Nanobody mutants against a putative pterin-4-alpha-carbinolamine dehydratase

The target was a putative pterin-4-alpha-carbinolamine dehydratase: MTGLNNEKCEACRRDSPSVTEAEVAELKPQIPDWGLTDENGIPKLNRVFKFKDFQLAMDFTNRLGELAEEQGHHPRLITEWGRVQVTWWTHKIRNLHRNDFVMAAKSDQIFENIPQE

The starting nanobody, numbered sequentially along its chain, was: EVQLVESGGGLVQPGGSLRLSCAASGFTFGYFSMSWVRQAPGKGLEWVAVIGPGGSLMDYVDSVKGRFTISRDNAKKSLYLQMNSLRAEDTAVYYCARVDVIEDDGGEIRIQVRGQGTLVTVSS

Modelled complex:
């Protein structure tokens, strides 16, 4: 079974369907540390990543930026000393798409690959 | 509709302990980060602690680190705050909150208070 972190984002149009409750129930356990949020009726995935300093936070931010450009799907990033808040949603549909779960999983993989020593 | 019901507050002497509970309904509890906030008499809301949806990724305001422990039981749709070594400055109404919105890149967290809260009074 292929994990979300190995999946590529698919093309998404304005009329693409959002994820269903059943799909969320299958996908959410693969990204257990990501919380759902609701911003003015727009559901999003959110996680804060902690780092020992600002340089590591910036390294993580830059790696996420490269991933976003590669996959054609982009997050909101808030980078501060020692933390990066990452938010995924699909702007075209003002909702969550499978791509958001794919990118959340890839975000986790990037974090695991950053040396914290 | 989202409902959050806090309980477990009371009057306690300095150095004492209390455990607060929050019963959640109207949403899929395990999908959301949860937080405790408090409001001391005559003051604004203060964030106290947050816990990630899976029961990890905990963080605390500095003034309570080492004394308070946030936890959750997703099967019971419940959030908890174990408060040890209570001080007079911990006197406040404590609210359970679902973490819905984090929009302020200046470091402020916007948390919507939905319940009535539970009063904790720490006094001799």
């Amino acid at each position: 079974m292929t994990g979300l972190n190995n999946e590529k984002c698919e093309a998404c149009r304005r009329d693409s369907p959002s994820v269903t409750e059943a799909e969320v129930a299958e996908l959410k356990p693969q990204i257990p540390d990501w919380g759902l949020t609701d911003e003015n009726g727009i559901p999003k995935l959110n996680r804060v990543f902690k780092f020992k300093d600002f340089q590591l936070a910036m390294d993580f931010t830059n790696r996420l930026g490269e991933l976003a450009e590669e996959q054609g799907h982009h997050p909101r990033l808030i980078t501060e000393w020692g933390r990066v808040q990452v938010t995924w949603w699909t702007h075209k549909i003002r909702n969550l798409h499978r791509n958001d779960f794919v990118m959340a999983a890839k975000s986790d993989q990037i974090f695991e690959n950053i040396p914290q020593e | 509709e989202v409902q959050l019901v806090e309980s477990g507050g009371g009057l306690v002497q300095p150095g004492g302990s209390l455990r607060l509970s929050c019963a959640a309904s109207g949403f899929t509890f395990g999908y959301f980060s949860m937080s405790w906030v408090r409001q001391a008499p005559g003051k604004g809301l203060e964030w106290v602690a947050v816990i990630g949806p899976g029961g990890s990724l905990m963080d605390y305001v500095d003034s309570v680190k080492g004394r308070f422990t946030i936890s959750r039981d997703n099967a019971k749709k419940s959030l908890y705050l174990q408060m040890n070594s209570l001080r007079a400055e911990d006197t406040a109404v404590y609210y359970c909150a679902r973490v819905d919105v984090i929009e302020d890149d200046g470091g402020e967290i916007r948390i919507q208070v939905r319940g009535q809260g539970t009063l904790v009074t720490v006094s001799s």

Structures and effects alike are computational here: a prediction, not an assay, decided each outcome.

Gly52Ser in CDR2 and Asp104Tyr in CDR3, made together, likely gave a tighter binder than the starting design. Neither original residue had a steady contact. Ser52 now hydrogen-bonded to the target's Asp33, and Tyr104 lay against its Ile78 and Gln85. The nanobody shifted, and the backbone at Gly54 and Gly55 gained hydrogen bonds to the target's Pro32–Asp33 loop, while binder Phe32 and Pro53 gave up some packing. This mutant alone could not apportion the gain. Both mutations were carried forward as the baseline, the best design so far.

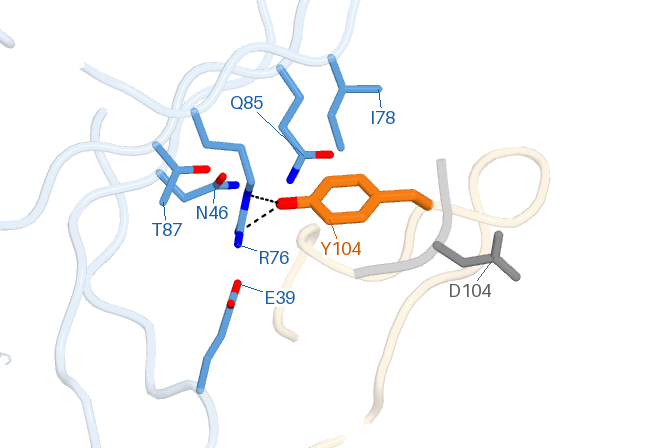
Asp104Tyr is shown with the old side chain in gray, the new one in orange, and target residues including Glu39, Ile78 and Gln85 in blue. The close-ups each come from a single predicted structure, whose polar contacts are dashed; the description keeps to bonds found in a majority of the models.

After the reversion Tyr104Asp, the predicted interface was far less stable than the baseline's. With the ring removed from target Ile78 and Gln85, the nanobody could not be placed reliably, even though Ser52 remained. A short carboxylate is presumably a poor cover for a partly nonpolar surface. Tyr104 stayed.

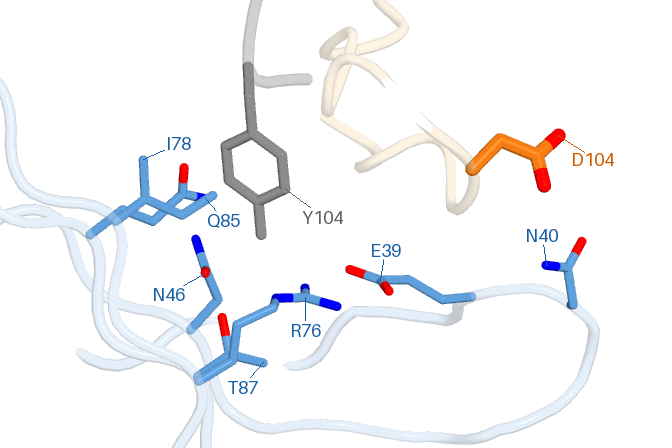
Tyr104Asp is laid onto the earlier pose, near target Glu39, Arg76, Ile78 and Gln85.

The computed effect of Glu103Met, in CDR3, was favorable for binding. The glutamate, close to the target's like-charged Glu39 in the starting design, had no consistent partner in the baseline. Methionine settled across the target's strands, touching Val48, Ile78, Glu80, Arg83, Val84 and Gln85, and its backbone hydrogen-bonded to Gln85. Binder Val101 also reached target Val48, while binder Ile102 left Glu39. A flexible, nonpolar side chain seems well suited to this patch of hydrophobic residues and the aliphatic stems of polar ones. Met103 joined the baseline.

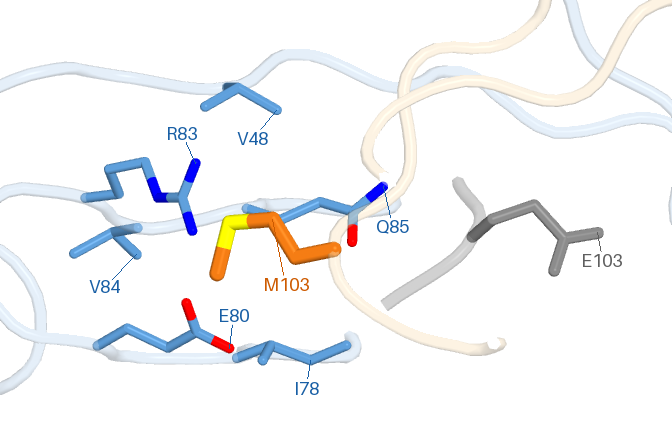
Glu103Met is shown among target Val48, Ile78, Glu80, Arg83, Val84 and Gln85, with the old binder laid onto the new pose.

Ser52Arg was predicted to make the nanobody a much looser binder. Serine had sat against target Asp33 and hydrogen-bonded to it, whereas the mutant had no dependable pose. Arginine might look like a natural partner for an aspartate, but there was probably too little room for it where the two loops met. The serine was kept.

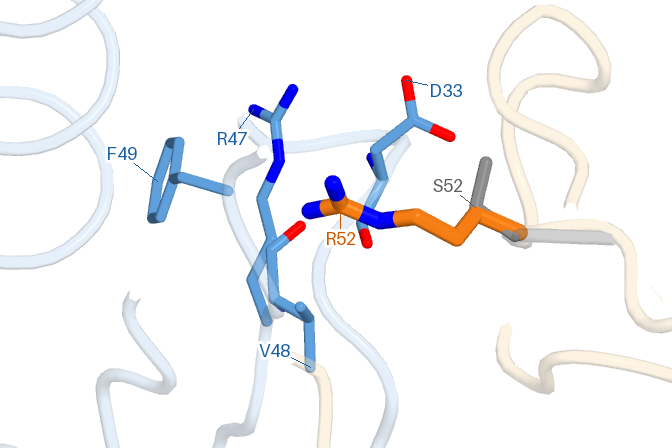
Ser52Arg is superimposed on the earlier pose, with target Asp33, Arg47, Val48 and Phe49.

The modelled interface after Ile102Arg was about as stable as before. This CDR3 isoleucine had only grazed target Gln85. Arginine found a hydrogen bond to the backbone of target Asp38, but binder Val101 lost its contact with target Val48. The changes may have cancelled, or the position may simply matter little. The baseline retained Ile102.

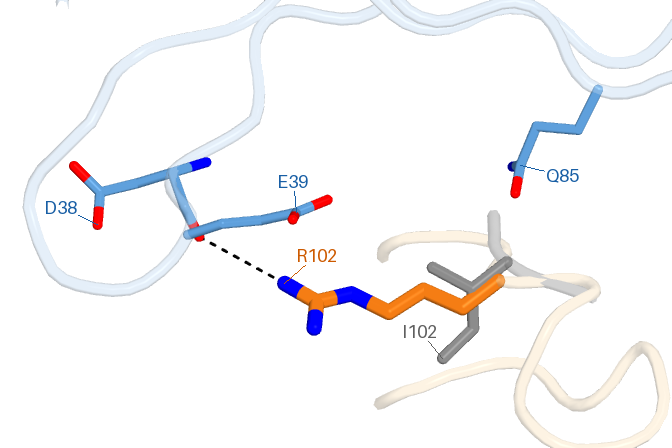
Ile102Arg appears beside target Asp38, Glu39 and Gln85.

Tyr31Leu in CDR1, combined with Gly55His in CDR2, had a strongly unfavorable effect on predicted binding. Tyr31 had rested on Val24 and Lys28 of a target helix and Leu36 of a strand, with a main-chain hydrogen bond to Leu36. The backbone of Gly55 had bonded to target Asp33. No convincing complex emerged for the mutant, so the lost ring, the crowding of a glycine position, or both could have been responsible. Neither mutation was kept.

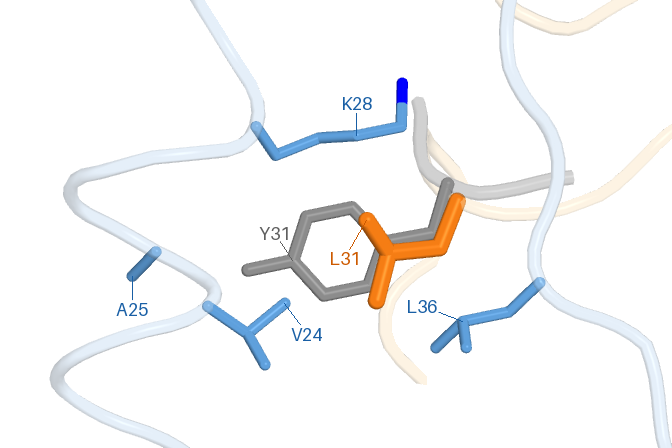
Tyr31Leu is drawn with target Val24, Ala25, Lys28 and Leu36.

Ser52Asn likely left the binder neither tighter nor looser than the baseline. Asparagine made only glancing contact with target Asp33, and the serine's hydrogen bond to that residue disappeared, as did those from the binder's backbone at Gly54, Gly55 and Ser56. The contacts do not explain why this cost so little, though it suggests that compactness at position 52 mattered more than a particular bond. Ser52 remained.

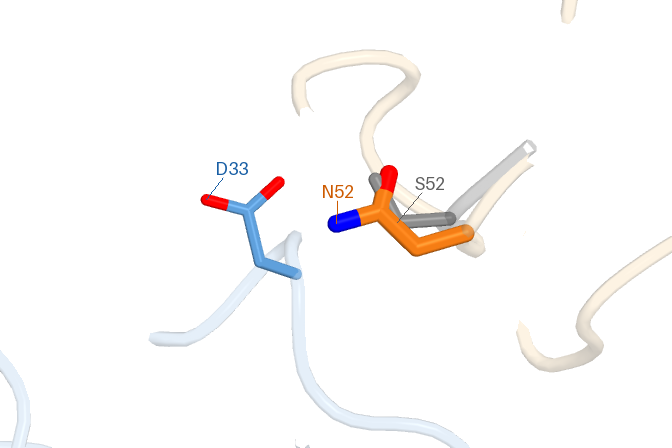
Ser52Asn is shown next to target Asp33.

With Tyr31Gln, the computed interface was far less stable. The tyrosine's seat on target Val24, Lys28 and Leu36 gave way to a complex with no well-defined arrangement. As a single mutation, this showed that position 31 mattered in itself. Glutamine could in principle make the same main-chain hydrogen bond, so the broad aromatic face was probably what was missed. Tyr31 was retained.

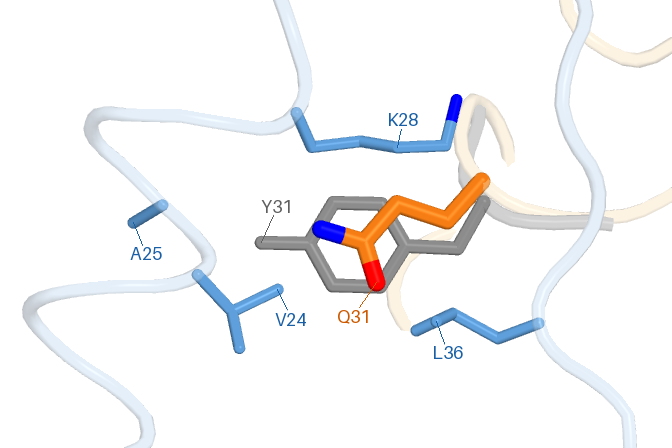
Tyr31Gln is laid onto the earlier pose, beside target Val24, Ala25, Lys28 and Leu36.

The joint effect of Gly54Gln in CDR2 and Asp100Glu in CDR3 was predicted to be very unfavorable for binding. Gly54 had made backbone hydrogen bonds to target Pro32 and Asp33, and Asp100 had leaned on target Thr37. Both replacements added bulk at points of contact, but the mutant's placement was too uncertain to inspect, and neither could be singled out. Both were dropped.

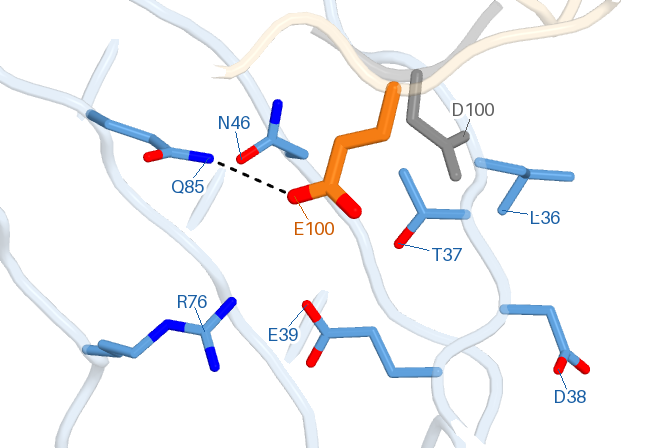
Asp100Glu is shown with nearby target residues including Thr37, Glu39 and Asn46.

Pro53Asp likely made the nanobody a far looser binder. This CDR2 proline had lain against target Asp33, and without it no reliable pose was found. Aspartate would both relax the loop's backbone and bring a negative charge up to another, either of which could account for the loss. The proline stayed.

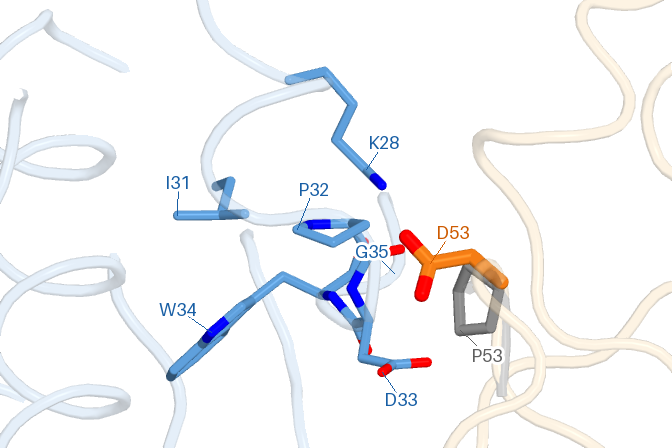
Pro53Asp is overlaid on the earlier pose, near target Pro32, Asp33, Trp34 and Gly35.

After Leu57Asp, also in CDR2, the modelled interface was more stable. Leucine had rested against target Lys50, whereas aspartate formed a salt bridge with target Arg47, despite sitting near the like charge of target Asp33. The binder's backbone also gained hydrogen bonds from Gly30 to target Lys28 and from Met58 to Lys50, and its Pro53 regained contact with target Trp34. The basic neighbors apparently outweighed the acidic one. Asp57 entered the baseline.

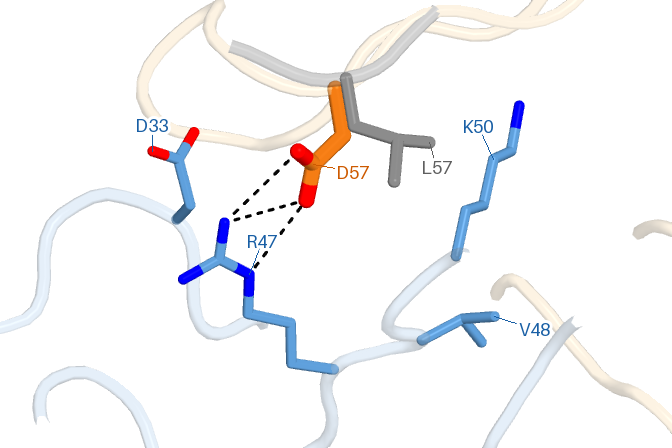
Leu57Asp is drawn among target Asp33, Arg47, Val48 and Lys50.

Gly54Asp with Tyr104Ala had a strongly unfavorable computed effect on binding. In this baseline, Tyr104 covered target Ile78 and hydrogen-bonded to target Glu39, while Gly54 held the target's Pro32–Asp33 loop through its backbone. The mutant could not be positioned with any certainty. Losing the ring echoed the earlier reversion at 104, but an acid beside Asp33 could also have hurt. The pair was discarded.

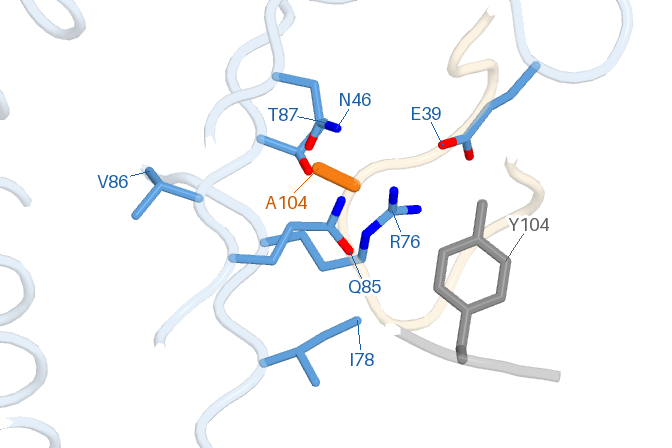
Tyr104Ala is laid onto the earlier pose, with target residues including Glu39, Ile78 and Gln85.

Ser52Lys was predicted to give a much looser binder than the baseline. The serine's contact with target Asp33 was gone, the nanobody took up a different pose, and lysine found no steady partner. Both long, basic residues had now fared badly where asparagine was tolerated, which fits a shortage of space, although charge may have contributed. Ser52 was again kept.

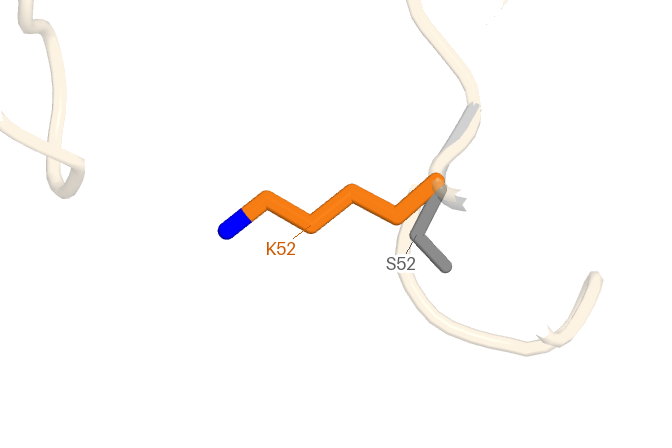
Ser52Lys is shown with the old binder laid onto the new pose and no target residue close enough to draw.

The predicted interface after Asp57Glu and Met103Arg together was less stable. Glu57 preserved the salt bridge to target Arg47 and no longer sat close to target Asp33. Arg103 formed a salt bridge with target Glu80, in place of methionine's broad contact across the strands. That trade of packing for an ion pair looks the likelier cause, but the mutations were not tried separately. Neither was adopted.

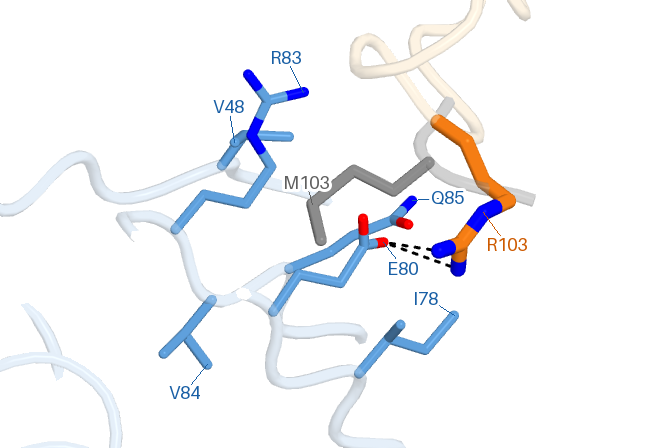
Met103Arg appears among target Val48, Ile78, Glu80, Arg83, Val84 and Gln85.

Gly54Ser, on its own, was computed to be unfavorable for binding. Serine touched target Pro32 and added a side-chain hydrogen bond to target Asp33, but glycine's main-chain bond to Pro32 was lost. So were the binder's contacts from Gly30, Pro53 and Gly55 to target Lys28, Trp34 and Asp33, respectively. New links from binder Asp57 to target Lys50 and binder Asp100 to target Asn46 evidently did not compensate. Even a small side chain seemed to disturb how this turn sat, and Gly54 stayed.

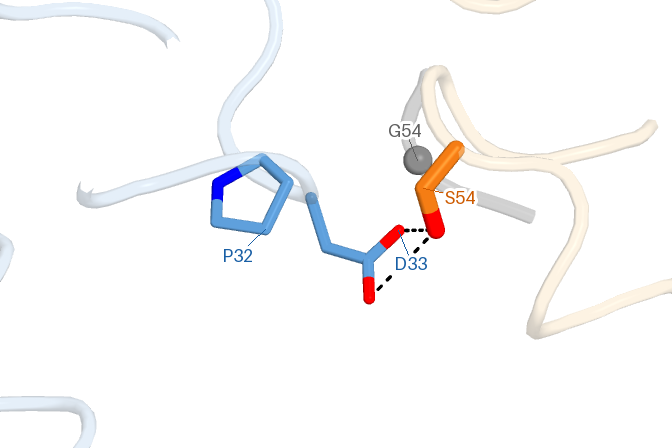
Gly54Ser is shown beside target Pro32 and Asp33.

Gly30Gln, in CDR1, likely made the binder neither tighter nor looser. Glycine's backbone hydrogen bond to target Lys28 gave way to light contact with target Lys28 and Pro32. This position appeared to lie at the rim, where a side chain could be accommodated without adding much. The baseline was unchanged.

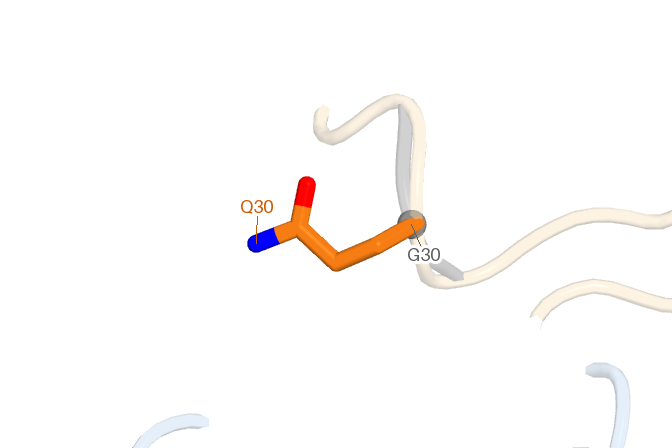
Gly30Gln is shown with no target residue near enough to be drawn.

After Asp57Lys, the modelled interface was far less stable. The aspartate had paired with target Arg47, and reversing its charge left no trustworthy pose. With aspartate ahead of leucine and lysine far behind aspartate, position 57 seemed to answer to the target's Arg47 and Lys50 more than to its Asp33. Asp57 was retained.

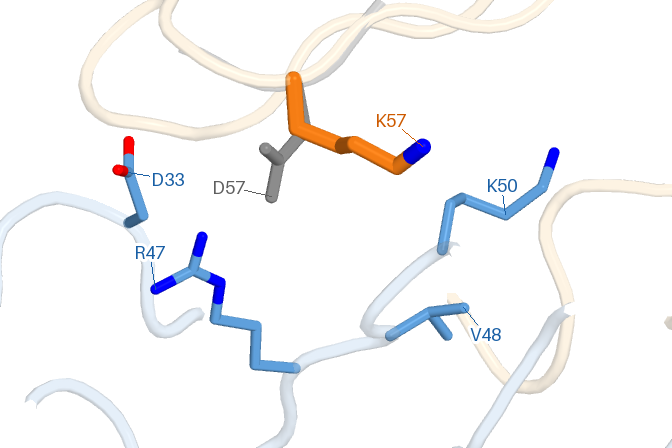
Asp57Lys is drawn with target Asp33, Arg47, Val48 and Lys50.

The predicted effect of Gly54Ile was unfavorable for binding. Isoleucine pressed against target Pro32 and Asp33 but made neither of glycine's backbone hydrogen bonds. Binder Ser52 also lost its hold on Asp33, and binder Gly30 its bond to target Lys28, although salt bridges appeared from binder Asp57 and Arg110 to target Lys50 and Glu39, respectively. As with serine, a side chain here probably hindered the close approach of the two backbones. Glycine was kept.

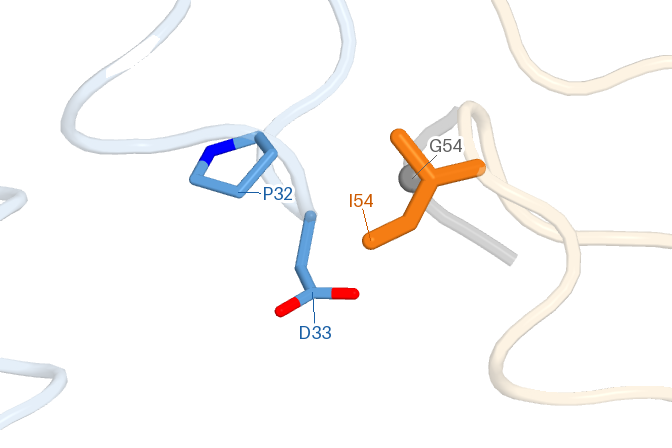
Gly54Ile appears next to target Pro32 and Asp33.

The best design overall carried Gly52Ser, Leu57Asp, Glu103Met and Asp104Tyr. It had a confidently modelled interface and was predicted to bind far better than the start. Its sequence was: EVQLVESGGGLVQPGGSLRLSCAASGFTFGYFSMSWVRQAPGKGLEWVAVISPGGSDMDYVDSVKGRFTISRDNAKKSLYLQMNSLRAEDTAVYYCARVDVIMYDGGEIRIQVRGQGTLVTVSS

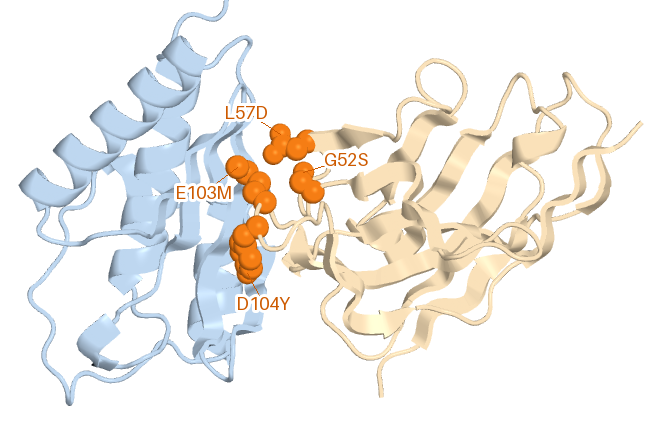
The whole final complex is shown with the target in pale blue, the binder in pale orange and the side chains that differ from the start as orange spheres.

For this target, the predictions favored nonpolar and aromatic packing at two sites. In CDR1, Tyr31 lay across the target's Val24, Lys28 and Leu36. In CDR3, Met103 covered the target's strands around Val48 and Ile78, and Tyr104 added a ring on Ile78 and a hydrogen bond to target Glu39. Glutamine at 31 and acids at 103 or 104 were poorer choices.

In CDR2, they favored a compact turn against the target's Pro32–Asp33 loop, with a small polar residue at 52, proline at 53 and glycine at 54. Beyond the turn, they favored an acid at 57 facing target Arg47, alongside the untested salt bridge from binder Asp59 to target Lys50. The things to avoid were long basic residues at 52, aspartate at 53, a side chain at 54 and a positive charge at 57. Binder positions 30 and 102 each accepted the one substitution tried, with no predicted gain.